# Antibody Fv substitutions against exodeoxyribonuclease VII small subunit

Target, exodeoxyribonuclease VII small subunit from Bacteroidota: MSKKLTYSLALEELENIIQEIENENINIDDLSLKVKRAAFLLQFCKETLRSTEQDIQSILNEMESE

Starting Fv, with heavy (HC) and light (LC) chains each numbered sequentially: VH: QVQLVQSGAEVRKPGASTKVSCKASGYTFTDYWMHWVRQAPGQGLEWMGIINPELNLITYAQKLQGRVTMTRDTSTSTVYMELSSLRSEDTAVYYCARLTFFATSGSNGFDYWGQGTLVTVSS VL: QSVLTQPSSVSGTPGQRVTISCSGSSSNIGRLGANWYQQLPGTAPKLLIYGDDNRPSGVPDRFSGSKSGTSASLAISGLQSEDEADYYCAALDYNNEVAVFGGGTKLTVL

Predicted structure:
Amino acid sequence: MSKKLTYSLALEELENIIQEIENENINIDDLSLKVKRAAFLLQFCKETLRSTEQDIQSILNEMESE
Amino acid sequence: QVQLVQSGAEVRKPGASTKVSCKASGYTFTDYWMHWVRQAPGQGLEWMGIINPELNLITYAQKLQGRVTMTRDTSTSTVYMELSSLRSEDTAVYYCARLTFFATSGSNGFDYWGQGTLVTVSS
Amino acid sequence: QSVLTQPSSVSGTPGQRVTISCSGSSSNIGRLGANWYQQLPGTAPKLLIYGDDNRPSGVPDRFSGSKSGTSASLAISGLQSEDEADYYCAALDYNNEVAVFGGGTKLTVL
């Protein structure tokens, strides 16, 4: 049963991909696929941060009103 | 406001190529992935491929591999889909659609679609 | 064959509740959830439900979604004649980023 994707899970997988590349555990044929995978995970993380930033801004706006 | 505006309808002969454009406005073009989806008359939706416009990373539907090319121009916020060696079964409405991830639900969806471009392939 | 399985048609009468099923897999609906699109005749699809059960702004609350494991369901309560349309479930495959669609369900309002 697969877990629902979260920011922490996406970041963990992204770190693992980076580790594979840094340790030269990846052949050139797989590199393109891993880069595409990393881009997908990065997009998810970017959207999560954008949503969080919007939530924080809403809270800050609420605090500025009396 | 987010808009995806596509190029106009086309009529092509078998064996020719078609290139459909999709111009994005109202958002940061490079922040979102763009998909192409087509729909033959009376049929369902068929995914064609995805482009990451920031990195120019592209994945094509396996069925169309070798016939489809997706490109983008970041200076005009436009994606393009070119389909070659056209056949009568390629007659369809072609849509671009923007992919968004919804962080709180850990999900995604095509939140904005172009108006569609009819490509008719006839001899 | 569609990767996601939907019935080809469903019908109902005004005021009733109808449901549309969608069967997927652990790598798509099970991981990233399902979304639903409404396509009125002659128009582009419109996002109706995302993340299994969330409604975008402007979608009436009589449209609802749910998920059980790798299957999703769209429910329409208080059925109205303008709900007559084609409905597609969709998902993004987590492993290869491919979007997959159901074959579509034609809803007829009797």
């Amino acid at each position: 049963m697969s877990k629902k994707l979260t920011y922490s899970l996406a970041l963990e997988e992204l770190e693992n991909i980076i580790q594979e590349i840094e340790n030269e555990n990846i052949n050139i044929d797989d590199l393109s696929l891993k880069v595409k995978r990393a881009a997908f995970l990065l997009q998810f993380c970017k959207e999560t941060l954008r949503s969080t930033e919007q939530d924080i801004q809403s809270i800050l706006n609420e605090m500025e009103s009396e | 406001q987010v808009q995806l505006v596509q190029s106009g309808a086309e009529v092509r002969k078998p064996g020719a190529s078609t290139k459909v454009s999709c111009k994005a406005s109202g958002y940061t073009f490079t922040d979102y992935w763009m998909h192409w989806v087509r729909q033959a008359p009376g049929q369902g939706l068929e995914w064609m491929g995805i482009i990451n416009p920031e990195l120019n990373l592209i994945t094509y539907a396996q069925k169309l591999q070798g016939r489809v090319t997706m490109t983008r121009d970041t200076s005009t916020s436009t994606v393009y889909m070119e389909l070659s060696s056209l056949r009568s079964e390629d007659t369809a409405v072609y849509y671009c659609a923007r992919l968004t991830f919804f962080a709180t639900s850990g999900s995604n969806g095509f939140d904005y679609w172009g108006q569609g471009t009819l490509v008719t392939v006839s001899s | 064959q569609s990767v996601l399985t939907q019935p080809s048609s469903v019908s109902g009468t005004p005021g009733q509740r109808v449901t549309i099923s969608c069967s997927g897999s652990s790598s798509n609906i099970g991981r990233l959830g399902a979304n639903w699109y409404q396509q009125l005749p002659g128009t582009a699809p419109k996002l109706l439900i995302y993340g299994d059960d969330n409604r975008p702004s402007g979608v009436p609350d009589r449209f609802s979604g749910s998920k059980s494991g790798t299957s999703a369901s769209l429910a329409i309560s208080g059925l109205q004649s303008e709900d007559e349309a084609d409905y597609y479930c969709a998902a993004l495959d987590y492993n290869n980023e491919v979007a997959v669609f159901g074959g579509g369900t034609k809803l007829t309002v009797l």

All structures and binding changes were computed, not measured.

## HC p.Trp33Gln, p.Ala103Val

These substitutions on the binder raised predicted binding over the starting design, which had no reliable pose. HC Val103 (CDR-H3) packed against target Phe44, Glu47 and Thr48, plausibly supplying a nonpolar anchor, while HC Gln33 (CDR-H1) grazed target Phe40 and Gln43. This mutant became the baseline.

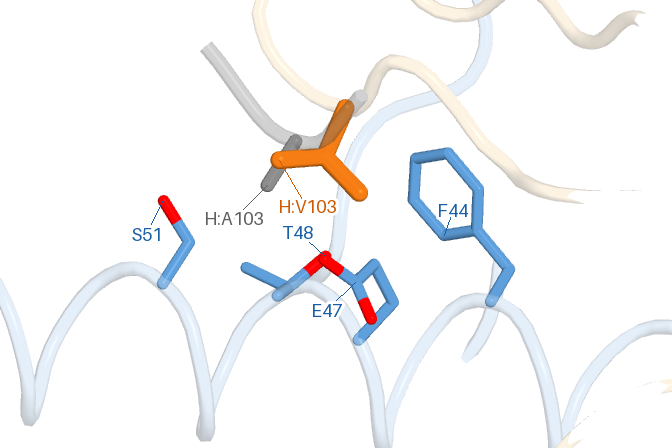
HC p.Ala103Val near target Phe44, Glu47 and Thr48, with the old side chain gray, the new orange and target residues blue. Here and below, any dashes link polar atoms that lie close in one sampled model; the discussion ignores those that don't recur across predictions.

## HC p.Phe101Val, p.Val103Gly; LC p.Glu97Met

The verdict on this mutant was a predicted loss. In CDR-H3, Val101 no longer reached target Glu47, and Gly103 traded packing for a backbone hydrogen bond to target Thr48. Neutral LC Met97 (CDR-L3) gave up the salt bridge to target Arg37.

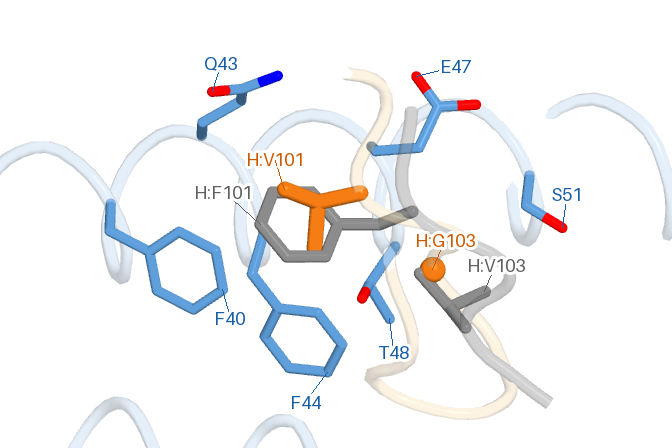
HC p.Phe101Val and p.Val103Gly near target Phe40, Phe44 and Thr48.

## HC p.Thr30Asn, p.Asp31Asn, p.Thr59His

The mutant's predicted grip loosened sharply, leaving no reliable pose. HC Thr30 and Asp31 (CDR-H1) had only brushed the target, so losing the hydrogen bond from HC Thr59 (CDR-H2) to target Lys36 was the likelier cause.

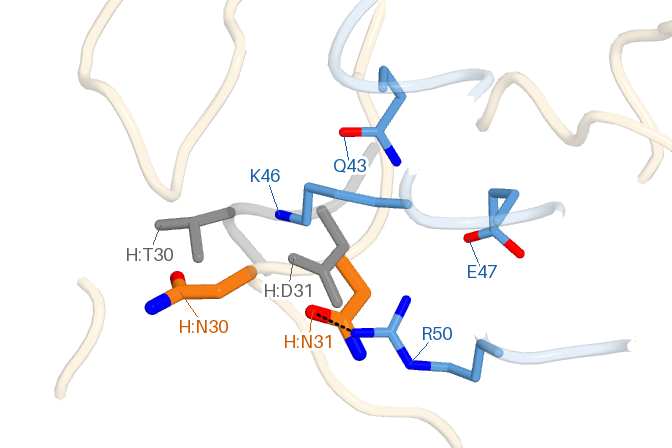
HC p.Asp31Asn and p.Thr30Asn near target Gln43 and Lys46.

## HC p.Leu57Trp; LC p.Tyr94Val

This pair sent predicted binding far below the baseline, with no dependable pose. HC Leu57 (CDR-H2) had packed against target Val35 and Lys36. LC Tyr94 (CDR-L3) had hydrogen-bonded to target Glu13 and Arg37, which valine's side chain cannot do.

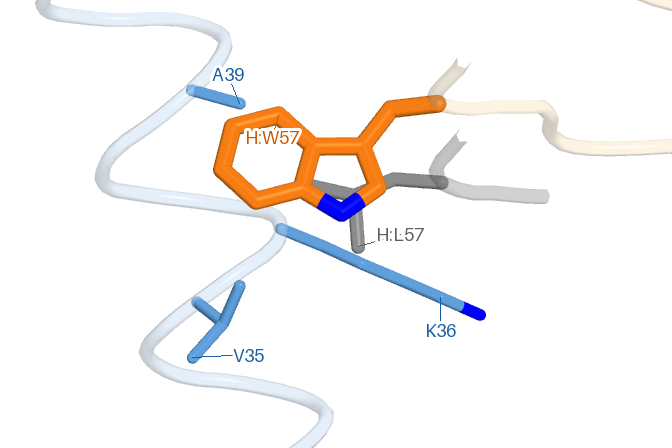
HC p.Leu57Trp near target Val35, Lys36 and Ala39.

## HC p.Phe101Leu, p.Val103Gly; LC p.Arg31Ile

The verdict here was a predicted loss. HC Leu101 kept all of phenylalanine's packing partners, but HC Gly103 only skimmed target Phe44 and Thr48. LC Ile31 (CDR-L1) lost arginine's packing against target Ser2. Both Gly103 mutants fell behind, suggesting that a side chain there helped.

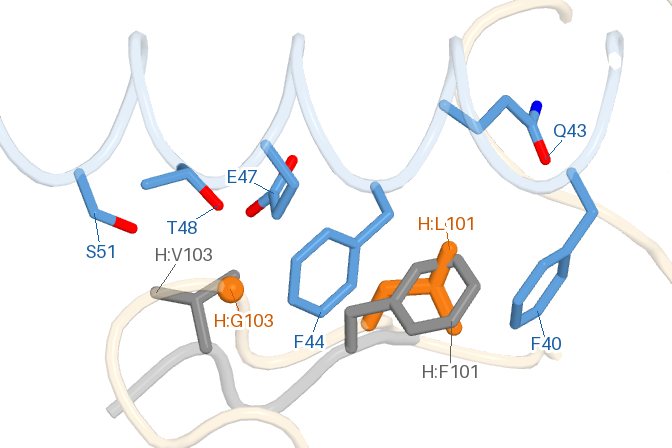
HC p.Phe101Leu and p.Val103Gly near target Phe44, Glu47 and Thr48.

## LC p.Arg31Ser, p.Leu92Arg, p.Tyr94Lys

The modelled grip weakened greatly, and no pose was convincing. LC Leu92 (CDR-L3) had packed against target Phe40, LC Tyr94 against target Arg37, and LC Arg31 against target Ser2. New positive charges probably suited neither the aromatic ring nor the like-charged Arg37.

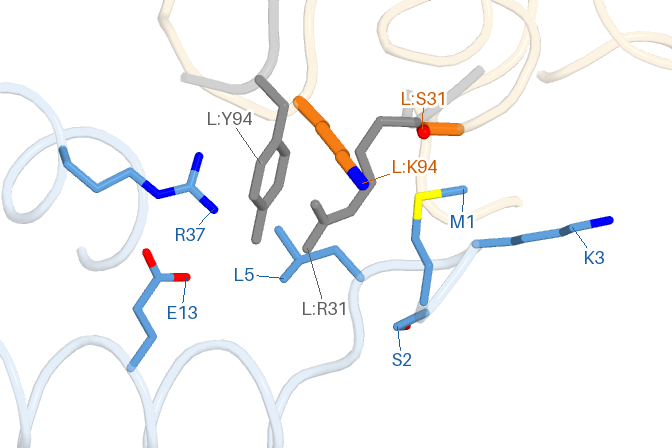
LC p.Tyr94Lys and p.Arg31Ser near target Ser2, Glu13 and Arg37.

## HC p.Tyr32Ala, p.Leu57Ile; LC p.Tyr94Ile

These substitutions drove predicted binding far down, without a trustworthy pose. HC Tyr32 (CDR-H1) had made only glancing contacts, and isoleucine kept HC 57 nonpolar. Suspicion therefore fell mainly on the lost hydrogen bonds of LC Tyr94.

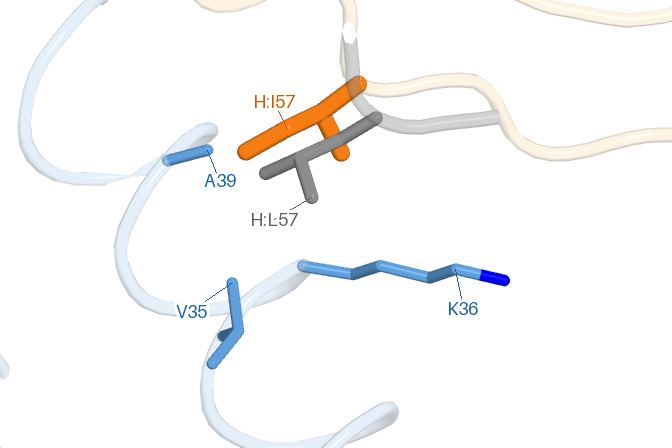
HC p.Leu57Ile near target Val35, Lys36 and Ala39.

## HC p.Thr59Leu, p.Ser105Arg

The prediction was a large loss, with placement uncertain. Leucine removed the HC Thr59 hydroxyl that could bond to target Lys36. HC Ser105 (CDR-H3) had grazed target Lys4, which might repel an arginine.

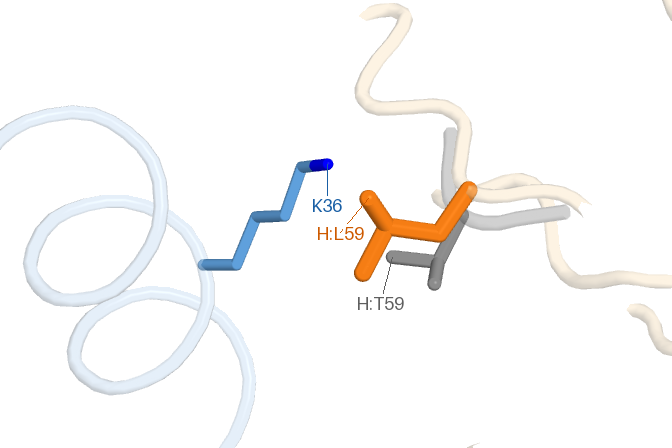
HC p.Thr59Leu, overlaid on the baseline pose, near target Lys36.

## HC p.Ile58Arg, p.Val103Thr, p.Gly106Ser

The predicted grip slackened severely, with no reliable pose. The backbone of HC Ile58 (CDR-H2) had bonded to target Lys36, so arginine may have brought like charges together. In CDR-H3, both other substitutions added polarity near target Phe44.

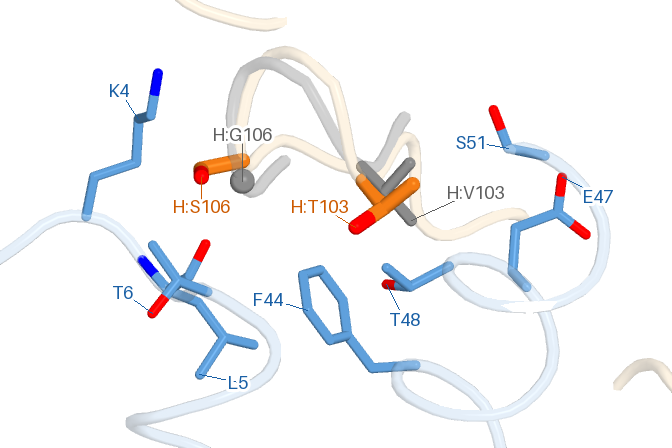
HC p.Val103Thr and p.Gly106Ser, overlaid on the baseline pose, near target Leu5, Phe44 and Thr48.

## HC p.Ile58Leu, p.Phe101Arg; LC p.Tyr94Phe

This combination put predicted binding far below the baseline, and no pose held. The HC 58 change was conservative, but HC Arg101 put a charge where a ring had packed against target Phe40 and Phe44. LC Phe94 lacked tyrosine's hydrogen-bonding hydroxyl. Either could have been responsible.

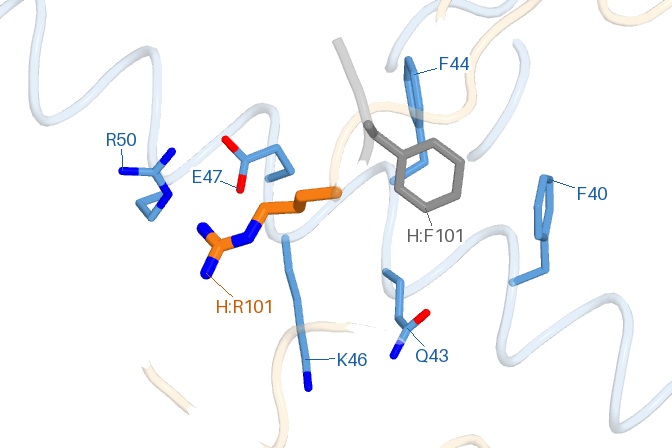
HC p.Phe101Arg, overlaid on the baseline pose, near target Phe40, Gln43 and Phe44.

## HC p.Thr100Ser, p.Ser107Gly, p.Phe110Arg

The verdict was a large predicted gain, making this the baseline. None of these CDR-H3 positions had steadily contacted the target, and afterwards only Gly107 brushed target Ser51 and Asp55, so direct contacts did not explain it.

The pose shifted, perhaps through a reshaped loop. HC Phe102 took over from HC Phe101 against target Phe40, HC Tyr32 packed against target Arg50, and the HC Asp31 backbone bonded to target Gln43. HC Leu57 lost its packing against target Val35.

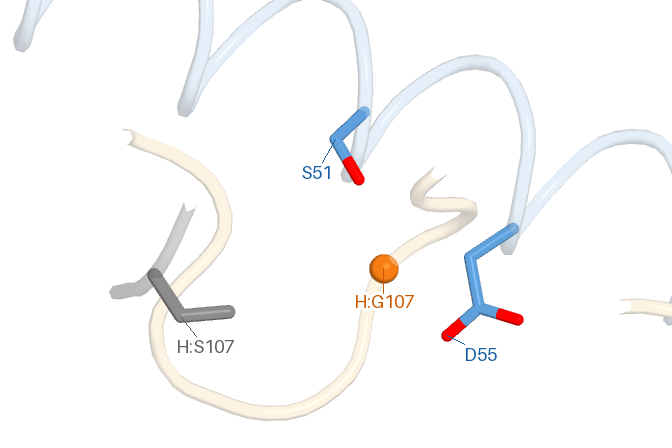
HC p.Ser107Gly near target Ser51 and Asp55, with the earlier binder overlaid on the mutant's pose.

## HC p.Leu57Phe, p.Thr104Ile, p.Asn108Asp

The predicted grip tightened, and all three substitutions were carried forward. HC Phe57 packed against target Val35, Lys36 and Ala39, where leucine had made little contact. HC Ile104 (CDR-H3) kept the backbone bond to target Lys4 and added packing against target Lys4, Leu5 and Phe44. The backbone bond at HC 108 (CDR-H3) moved from target Ser51 to Gln54, and LC Glu97 gained a salt bridge to target Lys36. Fuller nonpolar packing was a plausible explanation, though no substitution was isolated.

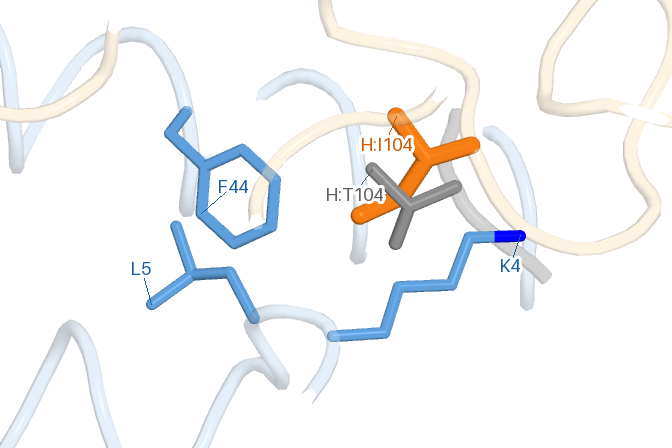
HC p.Thr104Ile near target Lys4, Leu5 and Phe44.

## HC p.Phe57Leu, p.Ile104His; LC p.Arg31Leu

These substitutions lowered predicted binding against the baseline. HC Leu57 only skimmed the patch around target Val35, and HC His104 lost its hold on target Lys4. LC Leu31 kept the backbone pairing with target Leu5 but could not reproduce arginine's hydrogen bond to the target Lys3 backbone.

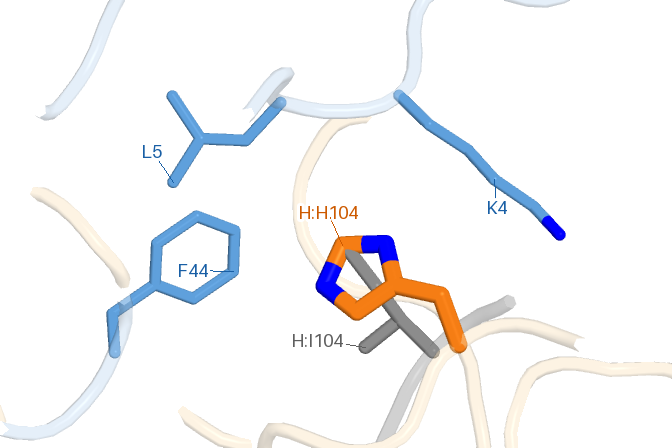
HC p.Ile104His near target Lys4, Leu5 and Phe44.

## LC p.Arg31Val, p.Gly51Lys

The verdict was a heavy predicted loss, with no credible pose. Both positions had held the target's N-terminal loop. LC Val31 could not make arginine's side-chain bond, and LC Lys51 (CDR-L2) added bulk and positive charge where the glycine backbone had bonded to target Lys4.

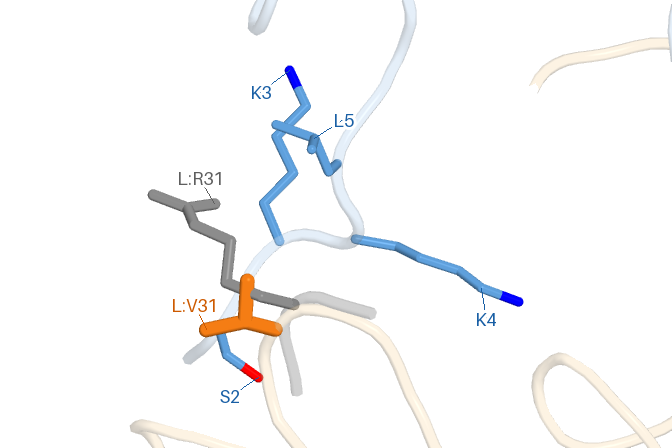
LC p.Arg31Val, overlaid on the baseline pose, near target Lys3, Lys4 and Leu5.

## HC p.Phe57Leu; LC p.Gly51Tyr

The modelled grip loosened. HC Leu57 again made only faint contact. LC Tyr51 packed against target Lys4 and bonded to the target Leu5 backbone, but HC Ile104 lost both residues, suggesting that the ring had displaced it.

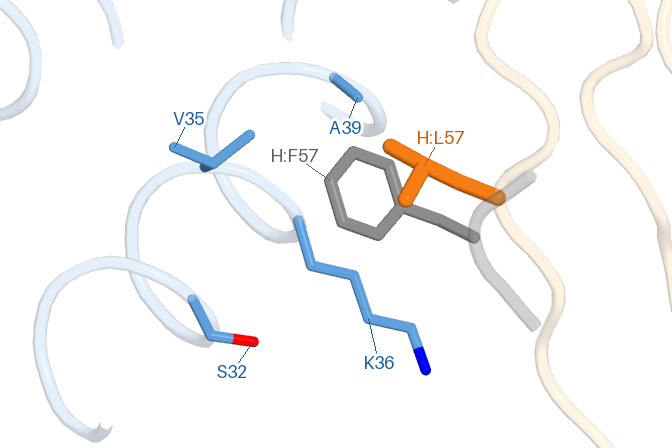
HC p.Phe57Leu near target Val35, Lys36 and Ala39.

## HC p.Asp31Ala; LC p.Ser26Asp

This pair left predicted binding about level, and the baseline stayed. HC Ala31 kept the bond to target Gln43, which needed only the backbone. LC 26 (CDR-L1) merely grazed target Ser2 before and after.

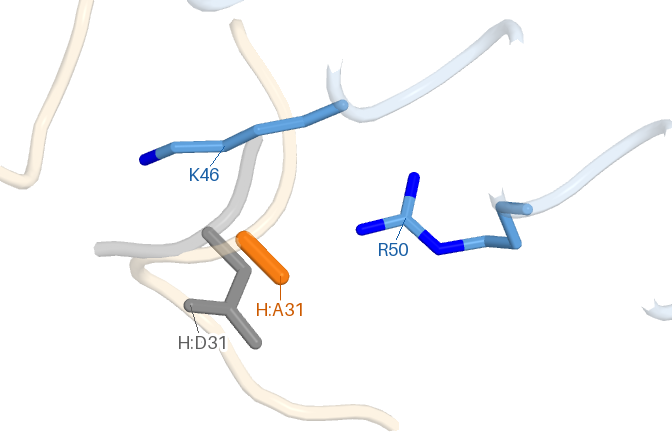
HC p.Asp31Ala near target Lys46 and Arg50.

## HC p.Phe57Val, p.Ile58Tyr, p.Asp108Asn

The predicted verdict was roughly neutral, and the baseline was retained. HC Val57 gave up phenylalanine's packing, HC Tyr58 still only brushed target Lys36, and LC Glu97 lost its salt bridge to that lysine. HC Asn108 added packing against target Gln54. Either that compensated, or Phe57 mattered less than its contacts implied.

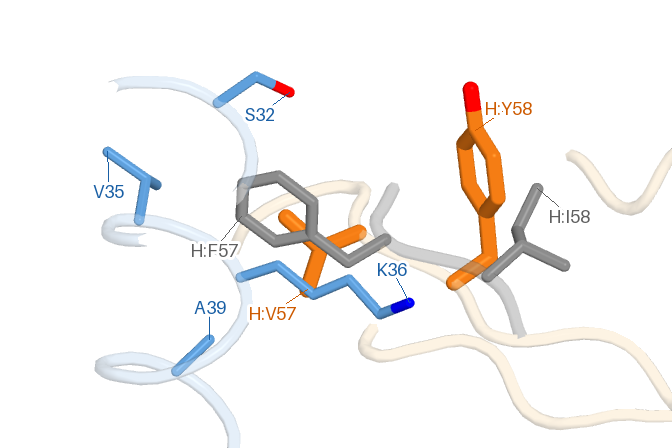
HC p.Phe57Val and p.Ile58Tyr near target Val35, Lys36 and Ala39.

## Final design

The best design carried HC p.Trp33Gln, p.Leu57Phe, p.Thr100Ser, p.Ala103Val, p.Thr104Ile, p.Ser107Gly, p.Asn108Asp and p.Phe110Arg. Its predicted binding was far better than the start's, with moderate confidence in the interface.

Final sequence: VH: QVQLVQSGAEVRKPGASTKVSCKASGYTFTDYQMHWVRQAPGQGLEWMGIINPELNFITYAQKLQGRVTMTRDTSTSTVYMELSSLRSEDTAVYYCARLSFFVISGGDGRDYWGQGTLVTVSS VL: QSVLTQPSSVSGTPGQRVTISCSGSSSNIGRLGANWYQQLPGTAPKLLIYGDDNRPSGVPDRFSGSKSGTSASLAISGLQSEDEADYYCAALDYNNEVAVFGGGTKLTVL

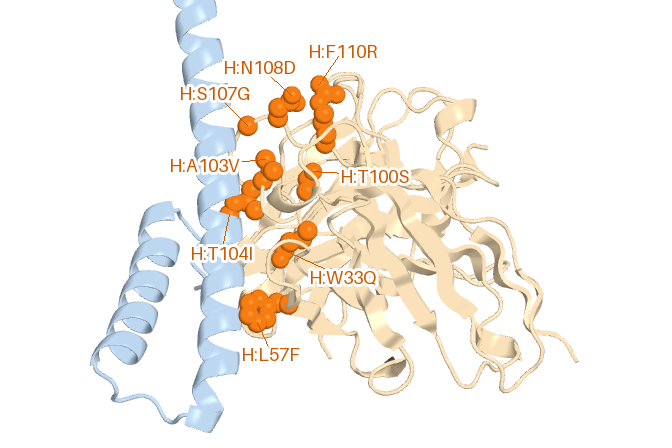
The final complex, with the target pale blue, the binder pale orange and substituted side chains as orange spheres.

## What the predictions favored

The predictions favored nonpolar cover over target Leu5, Phe40 and Phe44, supplied by HC Phe102 and Ile104 and LC Leu32, Leu92 and Tyr94. HC Phe57 covered target Val35 and Ala39, although one valine mutant did about as well.

Around that core they favored acidic partners for basic target residues: LC Asp52 for Lys4, LC Glu97 for Lys36 and Arg37, and HC Glu54 for Lys46. Hydrogen bonds came from HC Tyr32 to target Arg50, HC Thr59 to target Lys36, LC Arg31 to the target Lys3 backbone, and LC Tyr94 to target Glu13. The largest gain after a pose was established came with HC Ser100, Gly107 and Arg110 together.

Every mutant replacing LC Tyr94, LC Arg31, LC Gly51, HC Thr59, HC Phe101 or HC Val103 fared worse, though always alongside other substitutions. The predictions favored keeping those residues, and avoiding new positive charges beside the target's lysines, Arg37 or its aromatic patch.